# Lecture Notes: A Minibinder on Superoxide Dismutase [Cu-Zn]

The most distinctive residue of this site is a proline, held in an exposed loop between a serine and a threonine. It is rigid and nonpolar, a natural place for a binder's greasy side chains to rest. The target is superoxide dismutase [Cu-Zn] from Lautropia, from the enzyme family that disposes of superoxide. The binder is a 91-residue helical minibinder.

Target sequence: MTFPIQRMTLAVLATLSISACAHEHGAHDHEHAAAAAEGAQRATEAVARLQPTVGSPTQGTIRFVHEGDQIRIQGEVAGLEPNSDHGFHVHEKGDCSAPDATSAGGHFHLPGQKHGDPARDDDHHHAGDLGNIHAGADGVAKVDLVLPQTQLTLGDGPQNILGRGLIVHKGKDDLHSQPTGDAGGRAACAVIKAVR

Starting binder sequence: MSEVEEKLEELRAAYQRILAILEQAEEEDDDELFEKKFERMYEFFQAYNELMEKYENPEYFDLFSSFERFMMRNGFPMARLYKKIEKRRSQ

Here is the predicted structure of the unmutated complex.
């Protein structure tokens, strides 16, 4: 018996609805739907479970945690070239279905933004530009970044990254070349999903 | 034992088998076996994704997080395997 993606997607949604279905409300559909949409679009924590692209050994898990007016991004990425830097970006689409992750599209950006250095506190970088992560001698990058919510959010405004892609690149981001910092191919991809 | 727990036990065993064979291929300098087993690693993650999509964030969230911590703790062989992949690409 084969399970096409559409059937599995529907089953997952039905399972989530059953587990979270304390709030079915027929009499106030407009108000209930608006409240549910607002609640579902705001999160204090999200997770991205990085899976390797074809031919890549790269995998990891990254958490995004709301801390006051900032977002902390923490986790580990393994299976990287030892002693190397790798581009680390939020991509427009939460779609890792292509074997090379090209389905995720380009870097997540606001209108008029170009690729750049996130350490510059200005509009000269994509909202999704997170710089490089560094793998040590064991091929593991430990990630611990803190960003203002003016750059990325978990549900609020145009900076919302819920449902978008997270990509670790095969090469280093040079922090200036357009449109990708010449970071090369995509080593791992995840969809950023709300947890709480 | 629940269905998702049984599936995760199967995936744990599959993950460990793939890593063991990749390590064997590295030790034996067997490039054909190495490449063949990377195809299985990709298929493994496709299967894991399908399971996560089916059981996304209900009462099973902690099980998936625990499984991912297991995979991360066993990531050491992946760094060595990456060196072998890079070596092949440079030839």
């Amino acid at each position: 018996m084969t399970f096409p993606i559409q059937r599995m997607t529907l089953a997952v949604l039905a399972t989530l609805s059953i587990s979270a279905c304390a709030h079915e409300h027929g009499a106030h559909d407009h108000e209930h739907a608006a409240a549910a949409a607002e609640g579902a679009q705001r999160a204090t924590e999200a997770v991205a479970r990085l899976q390797p692209t074809v031919g890549s050994p790269t995998q990891g898990t990254i958490r995004f945690v709301h801390e006051g007016d900032q977002i902390r991004i923490q986790g580990e990425v393994a299976g990287l070239e030892p002693n190397s830097d790798h581009g680390f970006h939020v991509h427009e689409k939460g779609d890792c279905s292509a074997p090379d992750a090209t389905s995720a599209g380009g870097h997540f950006h606001l209108p008029g933004q170009k690729h750049g250095d996130p350490a510059r506190d200005d509009d000269h970088h994509h909202a999704g530009d997170l710089g490089n992560i560094h793998a040590g001698a064991d091929g593991v990058a430990k990630v611990d970044l803190v960003l203002p919510q003016t750059q990325l959010t978990l549900g609020d405004g145009p900076q919302n990254i819920l449902g978008r892609g997270l990509i670790v690149h095969k090469g280093k981001d040079d922090l200036h070349s357009q449109p990708t910092g010449d970071a090369g191919g995509r080593a791992a991809c995840a969809v950023i999903k709300a947890v709480r | 034992m629940s269905e998702v727990e049984e599936k995760l036990e199967e995936l744990r065993a599959a993950y460990q088998r793939i890593l063991a064979i990749l390590e064997q291929a590295e030790e034996e300098d067997d490039d054909e076996l190495f490449e063949k087993k990377f195809e299985r690693m990709y298929e493994f993650f496709q299967a894991y994704n399908e399971l996560m999509e089916k059981y996304e964030n209900p009462e099973y969230f902690d099980l998936f997080s625990s499984f991912e911590r297991f995979m991360m703790r066993n990531g050491f062989p992946m760094a060595r395997l990456y060196k072998k992949i890079e070596k092949r690409r440079s030839q």

No laboratory binding data enter these notes: structures and outcomes alike are computed.

The proline is target P57. Around it lie the loop T53 to S56, the strand residues Q51, P52 and Q59, a second loop at G79 to E81, and the basic residues R49, K170 and K193. In the starting model, binder helix 2 supplies much of the contact: F38 meets S56 and P57, Y42 meets T53, V54 and P99, and F45 covers Q51, P52 and Q59. Each variant below is compared with the parent sequence, meaning the best design so far.

## 1. M41F

Position 41 is on binder helix 2, between F38 and F45. In the parent sequence, M41 has no steady contact with the target. The substitution M41→F exchanges a flexible side chain for an aromatic ring.

Carrying M41→F, the binder is predicted to bind better than the parent sequence, and the substitution is kept. F41 now lies against target P52 and P57, and the pose shifts. Binder M72 also picks up Q59. A likely reason is that a flat, nonpolar ring suits prolines well.

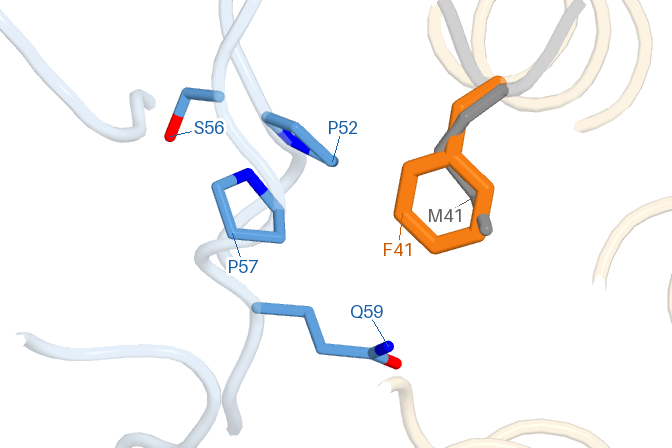
Close-up of M41F with target residues P52, S56, P57 and Q59; the old side chain is gray, the new one orange and the target's residues blue. Throughout, dashed lines are the polar contacts of just the one model drawn; some don't hold up in repeat predictions, and the text doesn't count them.

## 2. F41Y and E68R

This variant pairs F41→Y, which adds a hydroxyl to the ring against P52 and P57, with E68→R on helix 3. Binder E68 packs against target R49 and forms a salt bridge with it.

With both substitutions in place, the binder is predicted to underperform the parent sequence by a wide margin, so neither is kept. The model offers no trustworthy placement for either new side chain. E68→R sets a positive charge opposite the positive R49, a probable source of trouble, but the two effects are not separated here.

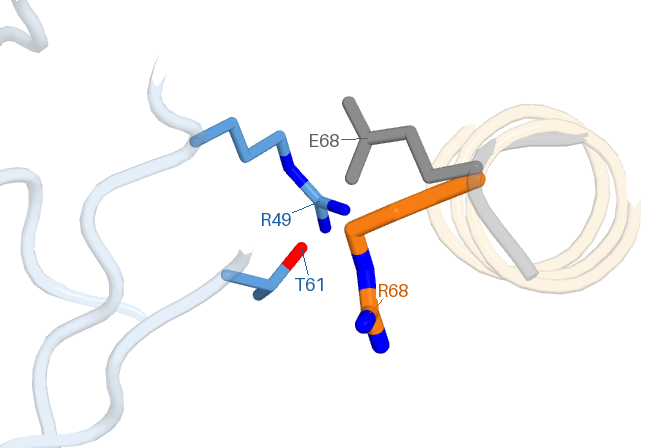
Close-up of E68R, laid onto the earlier design's pose, with target residues R49 and T61.

## 3. A79M

Binder A79 sits in the loop before helix 4 and only grazes target P82 and A137. The substitution A79→M puts a long, flexible side chain where there was a single methyl group.

A79→M, binder against target: a predicted regression from the parent sequence, which stays as it was. The new side chain cannot be placed with confidence. Perhaps the extra bulk is hard to fit here, though the contacts do not settle it.

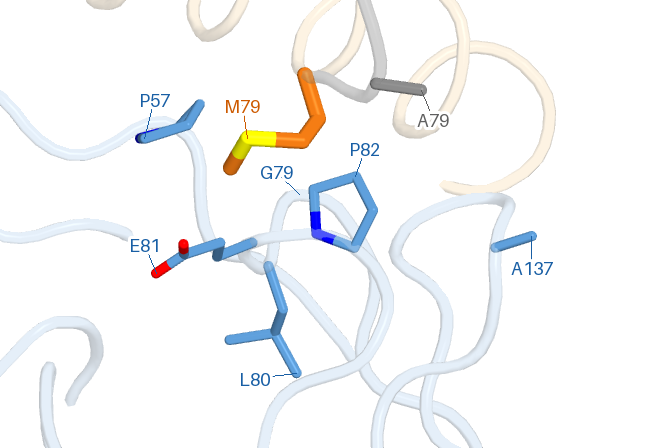
Close-up of A79M, laid onto the earlier design's pose, with target residues P57, G79, L80, E81, P82 and A137.

## 4. Y15L

Binder Y15, on helix 1, makes a hydrogen bond to target Q59. The substitution Y15→L keeps a nonpolar side chain but removes the hydroxyl.

On the matter of Y15→L, predicted binding suffers, and the tyrosine stays. The variant has no dependable pose to inspect. The simplest inference is that leucine cannot hydrogen-bond through its side chain, leaving the polar Q59 without its partner.

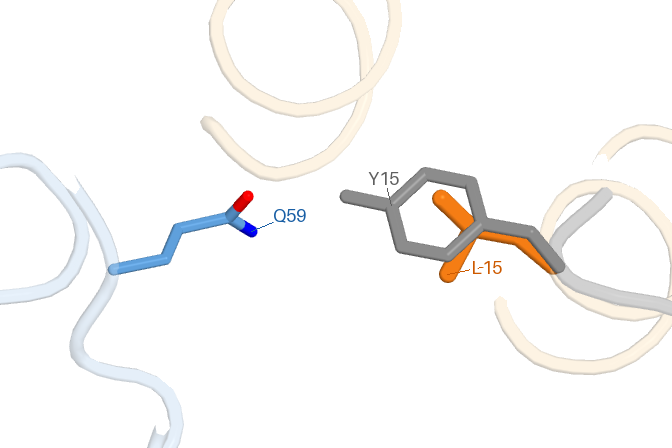
Close-up of Y15L, laid onto the earlier design's pose, with target residue Q59.

## 5. F45N

Binder F45, on helix 2, covers target Q51, P52 and Q59. The substitution F45→N replaces the large ring with a small, polar amide.

Carrying F45→N, the binder is predicted to bind far worse than the parent sequence, and the phenylalanine is retained. No contacts can be read reliably for N45. Asparagine probably has too little nonpolar surface to replace the ring over P52.

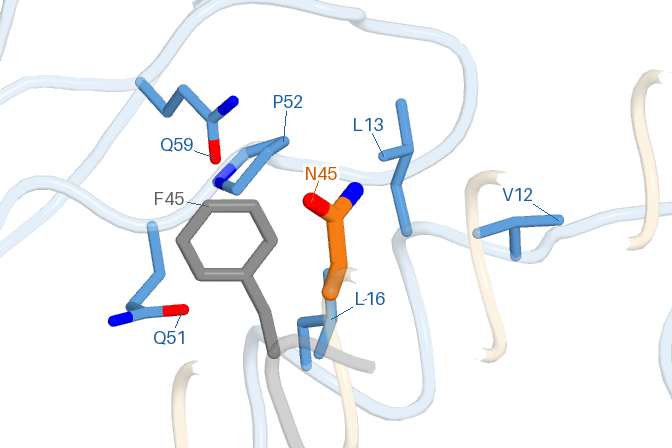
Close-up of F45N with target residues V12, L13, L16, Q51, P52 and Q59.

## 6. F38L, E39W and F61Y

Three substitutions arrive together. F38→L alters a helix 2 residue that packs against target G55, S56 and P57. E39→W alters its neighbor, which has no steady target contact. F61→Y alters a helix 3 residue resting on target V195.

With all three in place, the binder is predicted roughly to match the parent sequence, which is left unchanged. L38 keeps G55 and P57 but loses S56, W39 reaches V54, and Y61 stays on V195 while adding a hydrogen bond to R63. The pose shifts too. Gains and losses may cancel, but the variant cannot show which matter.

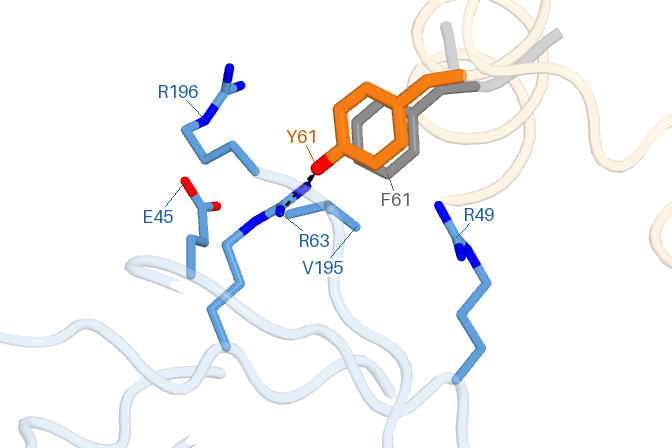
Close-up of F61Y with target residues E45, R49, R63, V195 and R196.

## 7. F38V

Binder F38 is altered alone this time. In the parent sequence it still covers target G55, S56 and P57. The substitution F38→V leaves a short, branched side chain.

F38→V, binder against target: a large predicted regression from the parent sequence, so F38 remains. The model does not settle on a pose for V38. Valine is shorter than both phenylalanine and leucine, and probably fills too little of the space over the loop.

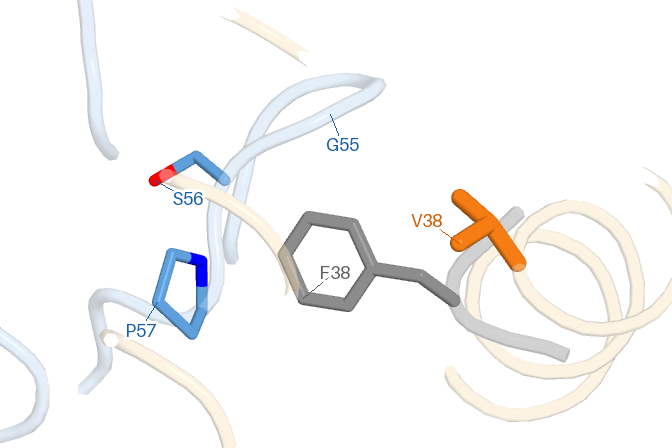
Close-up of F38V with target residues G55, S56 and P57.

## 8. F41V and E56D

F41→V trims the ring that lies against target P52 and P57. E56→D shortens an acidic side chain in the loop after helix 2, where E56 has no steady contact in the parent sequence.

On the matter of F41→V with E56→D, predicted binding improves greatly, and both substitutions are carried forward. V41 has only light contact with P52 and S56, while D56 forms a salt bridge with target K193. The pose shifts, and binder R89 pairs with target E81. The new charge pairs may help offset the lost packing, but neither substitution can claim the gain alone.

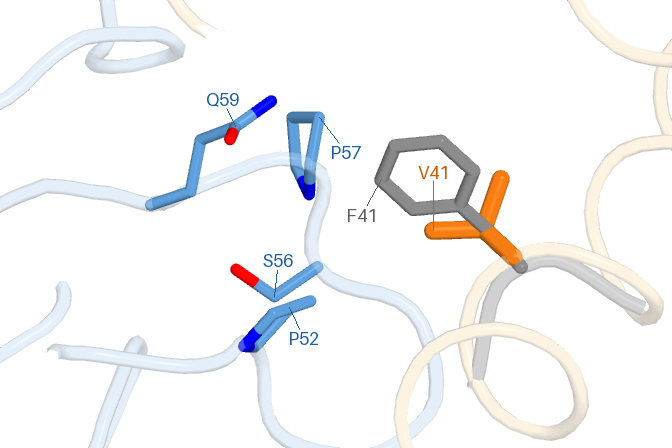
Close-up of F41V with target residues P52, S56, P57 and Q59.

## 9. F38A, Y42F and K83L

F38→A cuts the ring over G55, S56 and P57 down to a methyl group. Y42→F removes the hydroxyl from a helix 2 tyrosine packed against target T53, V54 and P99. K83→L replaces a charged helix 4 residue that has no steady target contact.

Carrying all three, the binder is predicted to bind far worse than the parent sequence, and none is kept. None of the new side chains has a reliable position. Losing the F38 ring probably costs packing, but the variant does not apportion the blame.

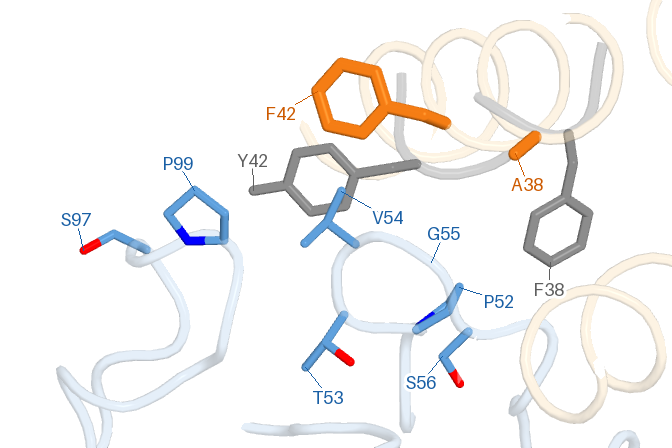
Close-up of Y42F and F38A, laid onto the earlier design's pose, with target residues P52, T53, V54, G55, S56, S97 and P99.

## 10. E53D, G75A and Y82I

E53→D shortens an acid on helix 2 that has no steady target contact. G75→A adds a methyl group in a loop that brushes Q59. Y82→I alters a helix 4 tyrosine that packs against target P57, L80, E81 and P82 and hydrogen-bonds to the backbone of G79.

With these substitutions in place, the binder is predicted to outperform the parent sequence by a wide margin, and all three are kept. I82 retains only P57; D53 lightly touches K193, and A75 lightly touches Q59 and A78. Binder K83 gains a salt bridge with E81 as the pose shifts, but the D56–K193 and R89–E81 salt bridges disappear, as does a hydrogen bond from S65 to R49. The contact list does not explain so large a gain.

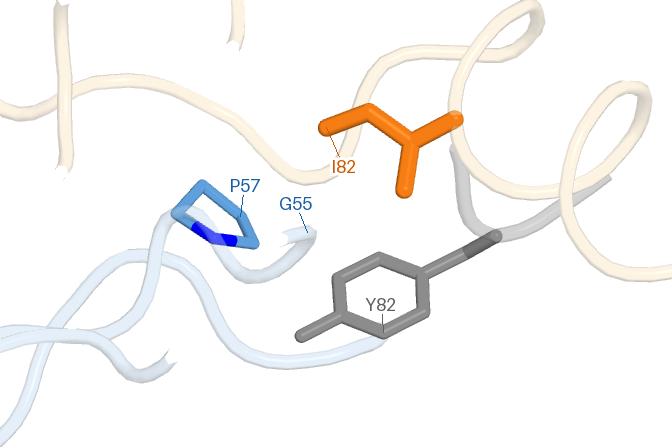
Close-up of Y82I, with the old binder laid onto the new pose, and target residues G55 and P57.

## 11. M78I

Binder M78, in the loop before helix 4, packs against target P57, L80 and E81. The substitution M78→I stays nonpolar but exchanges a long, unbranched chain for one that branches close to the backbone.

M78→I, binder against target: a large predicted regression from the parent sequence, so methionine stays. I78 has no reliably modeled contacts. Its shorter reach is a plausible cause.

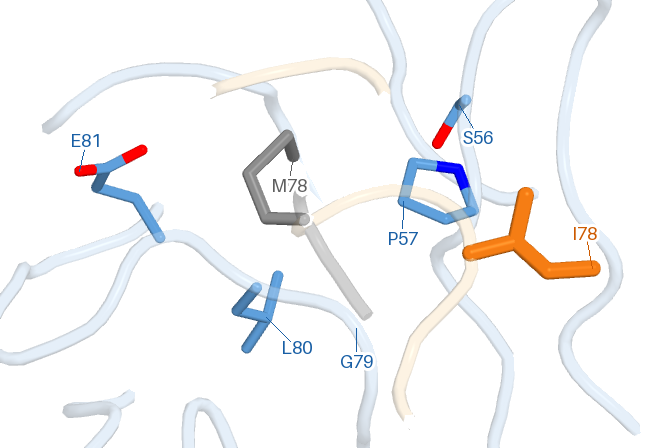
Close-up of M78I, laid onto the earlier design's pose, with target residues S56, P57, G79, L80 and E81.

## 12. Y42H

Binder Y42 packs against target T53, V54 and P99. The substitution Y42→H keeps an aromatic ring, but a smaller and more polar one without the tyrosine hydroxyl.

On the matter of Y42→H, predicted binding suffers badly, and the tyrosine is retained. The model leaves H42 without a dependable position. Histidine probably makes a poorer partner for V54 and P99, though the missing hydroxyl could also count.

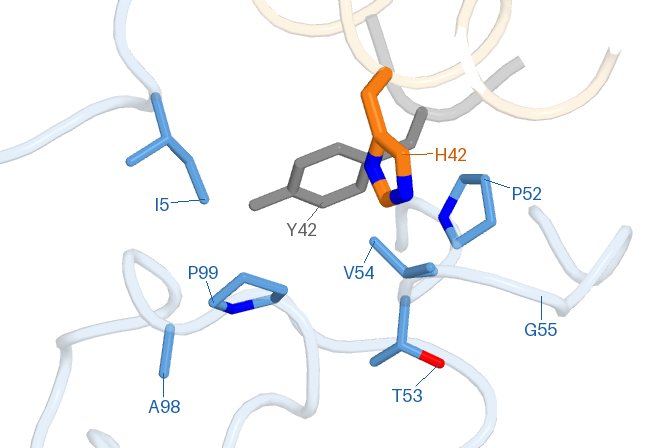
Close-up of Y42H, laid onto the earlier design's pose, with target residues I5, P52, T53, V54, G55, A98 and P99.

## 13. F45N and M52R

F45→N returns, again removing the ring over target Q51, P52 and Q59. Beside it, M52→R alters a helix 2 methionine that packs against target R49.

Carrying both, the binder is predicted to bind far worse than the parent sequence, and neither is adopted. Neither side chain can be placed securely. F45→N was already strongly unfavorable by itself in an earlier parent; arginine near R49 may add charge repulsion, but its share is unknown.

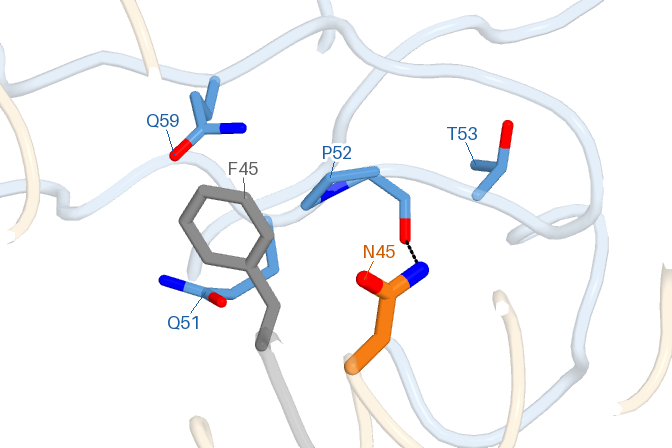
Close-up of F45N with target residues Q51, P52, T53 and Q59.

## 14. Y42F

Here Y42→F stands alone. The ring against target T53, V54 and P99 stays, and only the hydroxyl goes.

With Y42→F in place, the binder is predicted to underperform the parent sequence by a wide margin, so Y42 remains. F42 has no trustworthy pose. The result suggests that the hydroxyl matters, yet the parent model shows only packing at this position, so the contacts do not say how.

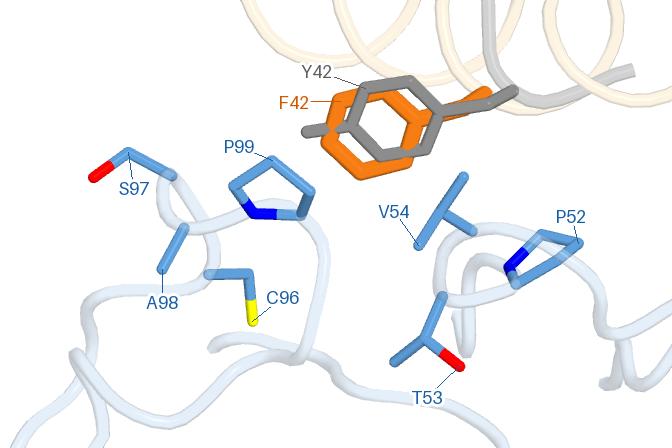
Close-up of Y42F with target residues P52, T53, V54, C96, S97, A98 and P99.

## 15. D56E and M78R

D56→E lengthens an acid that has no steady target contact in the current parent. M78→R replaces the methionine over target P57, L80 and E81 with a long, positively charged side chain.

D56→E with M78→R, binder against target: essentially no predicted change from the parent sequence, which is kept. R78 holds all three contacts and adds a salt bridge with E81, while E56 still makes no steady contact. The pose shifts, and F61 loses V195 while M72 loses A78. Arginine's length and charge suit E81, but the losses elsewhere may cancel that benefit.

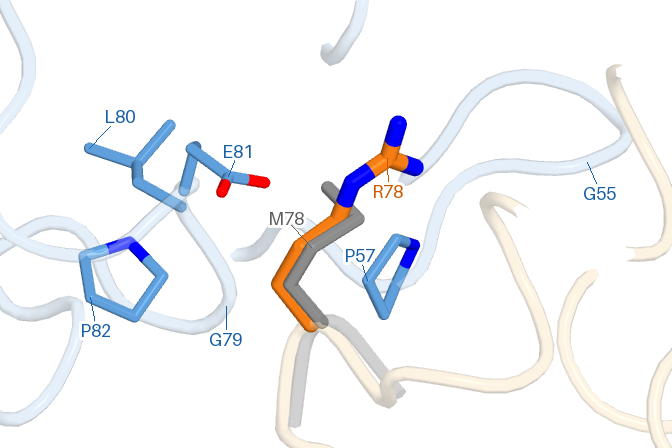
Close-up of M78R with target residues G55, P57, G79, L80, E81 and P82.

## 16. Q24K and Y42F

Q24→K adds a positive charge on helix 1, at a position without steady target contact. Y42→F again removes the hydroxyl from the ring against T53, V54 and P99.

On the matter of Q24→K with Y42→F, predicted binding suffers badly, and neither is kept. Both new side chains lack a confident placement. Y42→F alone gives a similarly large loss against this same parent, so the result reveals little about Q24→K.

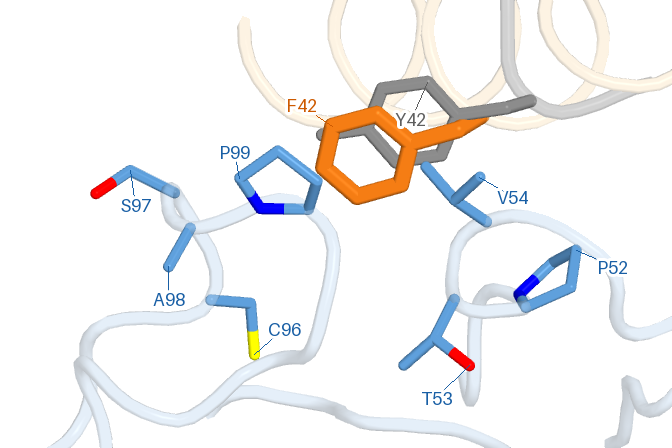
Close-up of Y42F with target residues P52, T53, V54, C96, S97, A98 and P99.

## 17. N49H and A79M

N49→H alters a helix 2 asparagine that hydrogen-bonds to target Q51. A79→M again enlarges the small loop residue, which has no steady target contact in this parent.

Carrying both, the binder is predicted to bind far worse than the parent sequence, which stands. The model places neither side chain dependably. Histidine's bulkier ring may disturb the N49–Q51 pairing, but A79→M was unfavorable alone in an earlier parent, so the cause stays shared.

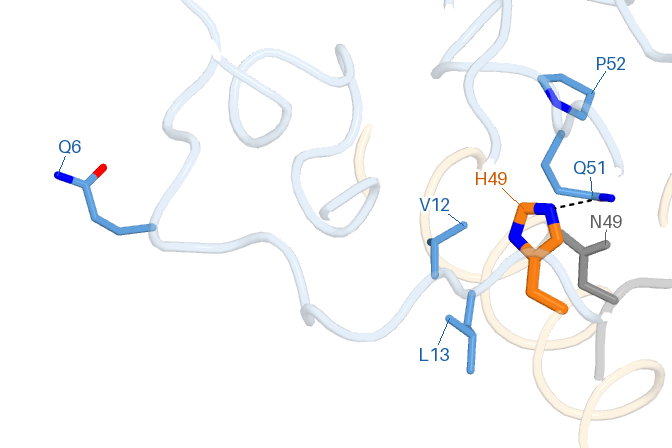
Close-up of N49H with target residues Q6, V12, L13, Q51 and P52.

## The Final Design

The best design overall is the parent sequence that emerged from variant 10. It differs from the start by M41→V, E53→D, E56→D, G75→A and Y82→I, and is predicted to bind far better.

Final binder sequence: MSEVEEKLEELRAAYQRILAILEQAEEEDDDELFEKKFERVYEFFQAYNELMDKYDNPEYFDLFSSFERFMMRNAFPMARLIKKIEKRRSQ

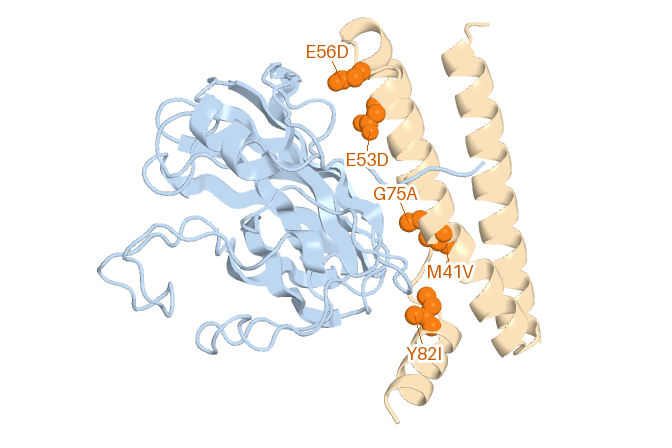
The whole final complex, with the target pale blue, the binder pale orange and the side chains that differ from the start shown as orange spheres.

## What This Target Wants from a Binder

The predictions favor a nonpolar helix 2 face over the P57 loop. Position 38 wants a side chain with reach: phenylalanine serves, leucine is tolerated in a combination, and valine fails. Position 45 wants a large ring over P52, not a small amide. Position 42 wants tyrosine specifically, since both phenylalanine and histidine are strongly unfavorable.

Polar partners matter as well. Keep Y15 for Q59 and, more tentatively, N49 for Q51. Near R49, the acid at position 68 looks sensible; arginine there or at position 52 appears only in failing combinations.

Position 78 favors a long, unbranched side chain: methionine works, arginine is tolerated in a combination, and isoleucine fails. Position 79 is best left small. At positions 41 and 82, the favored combinations carry valine and isoleucine despite their fewer contacts, a reminder that more contact does not always mean stronger predicted binding.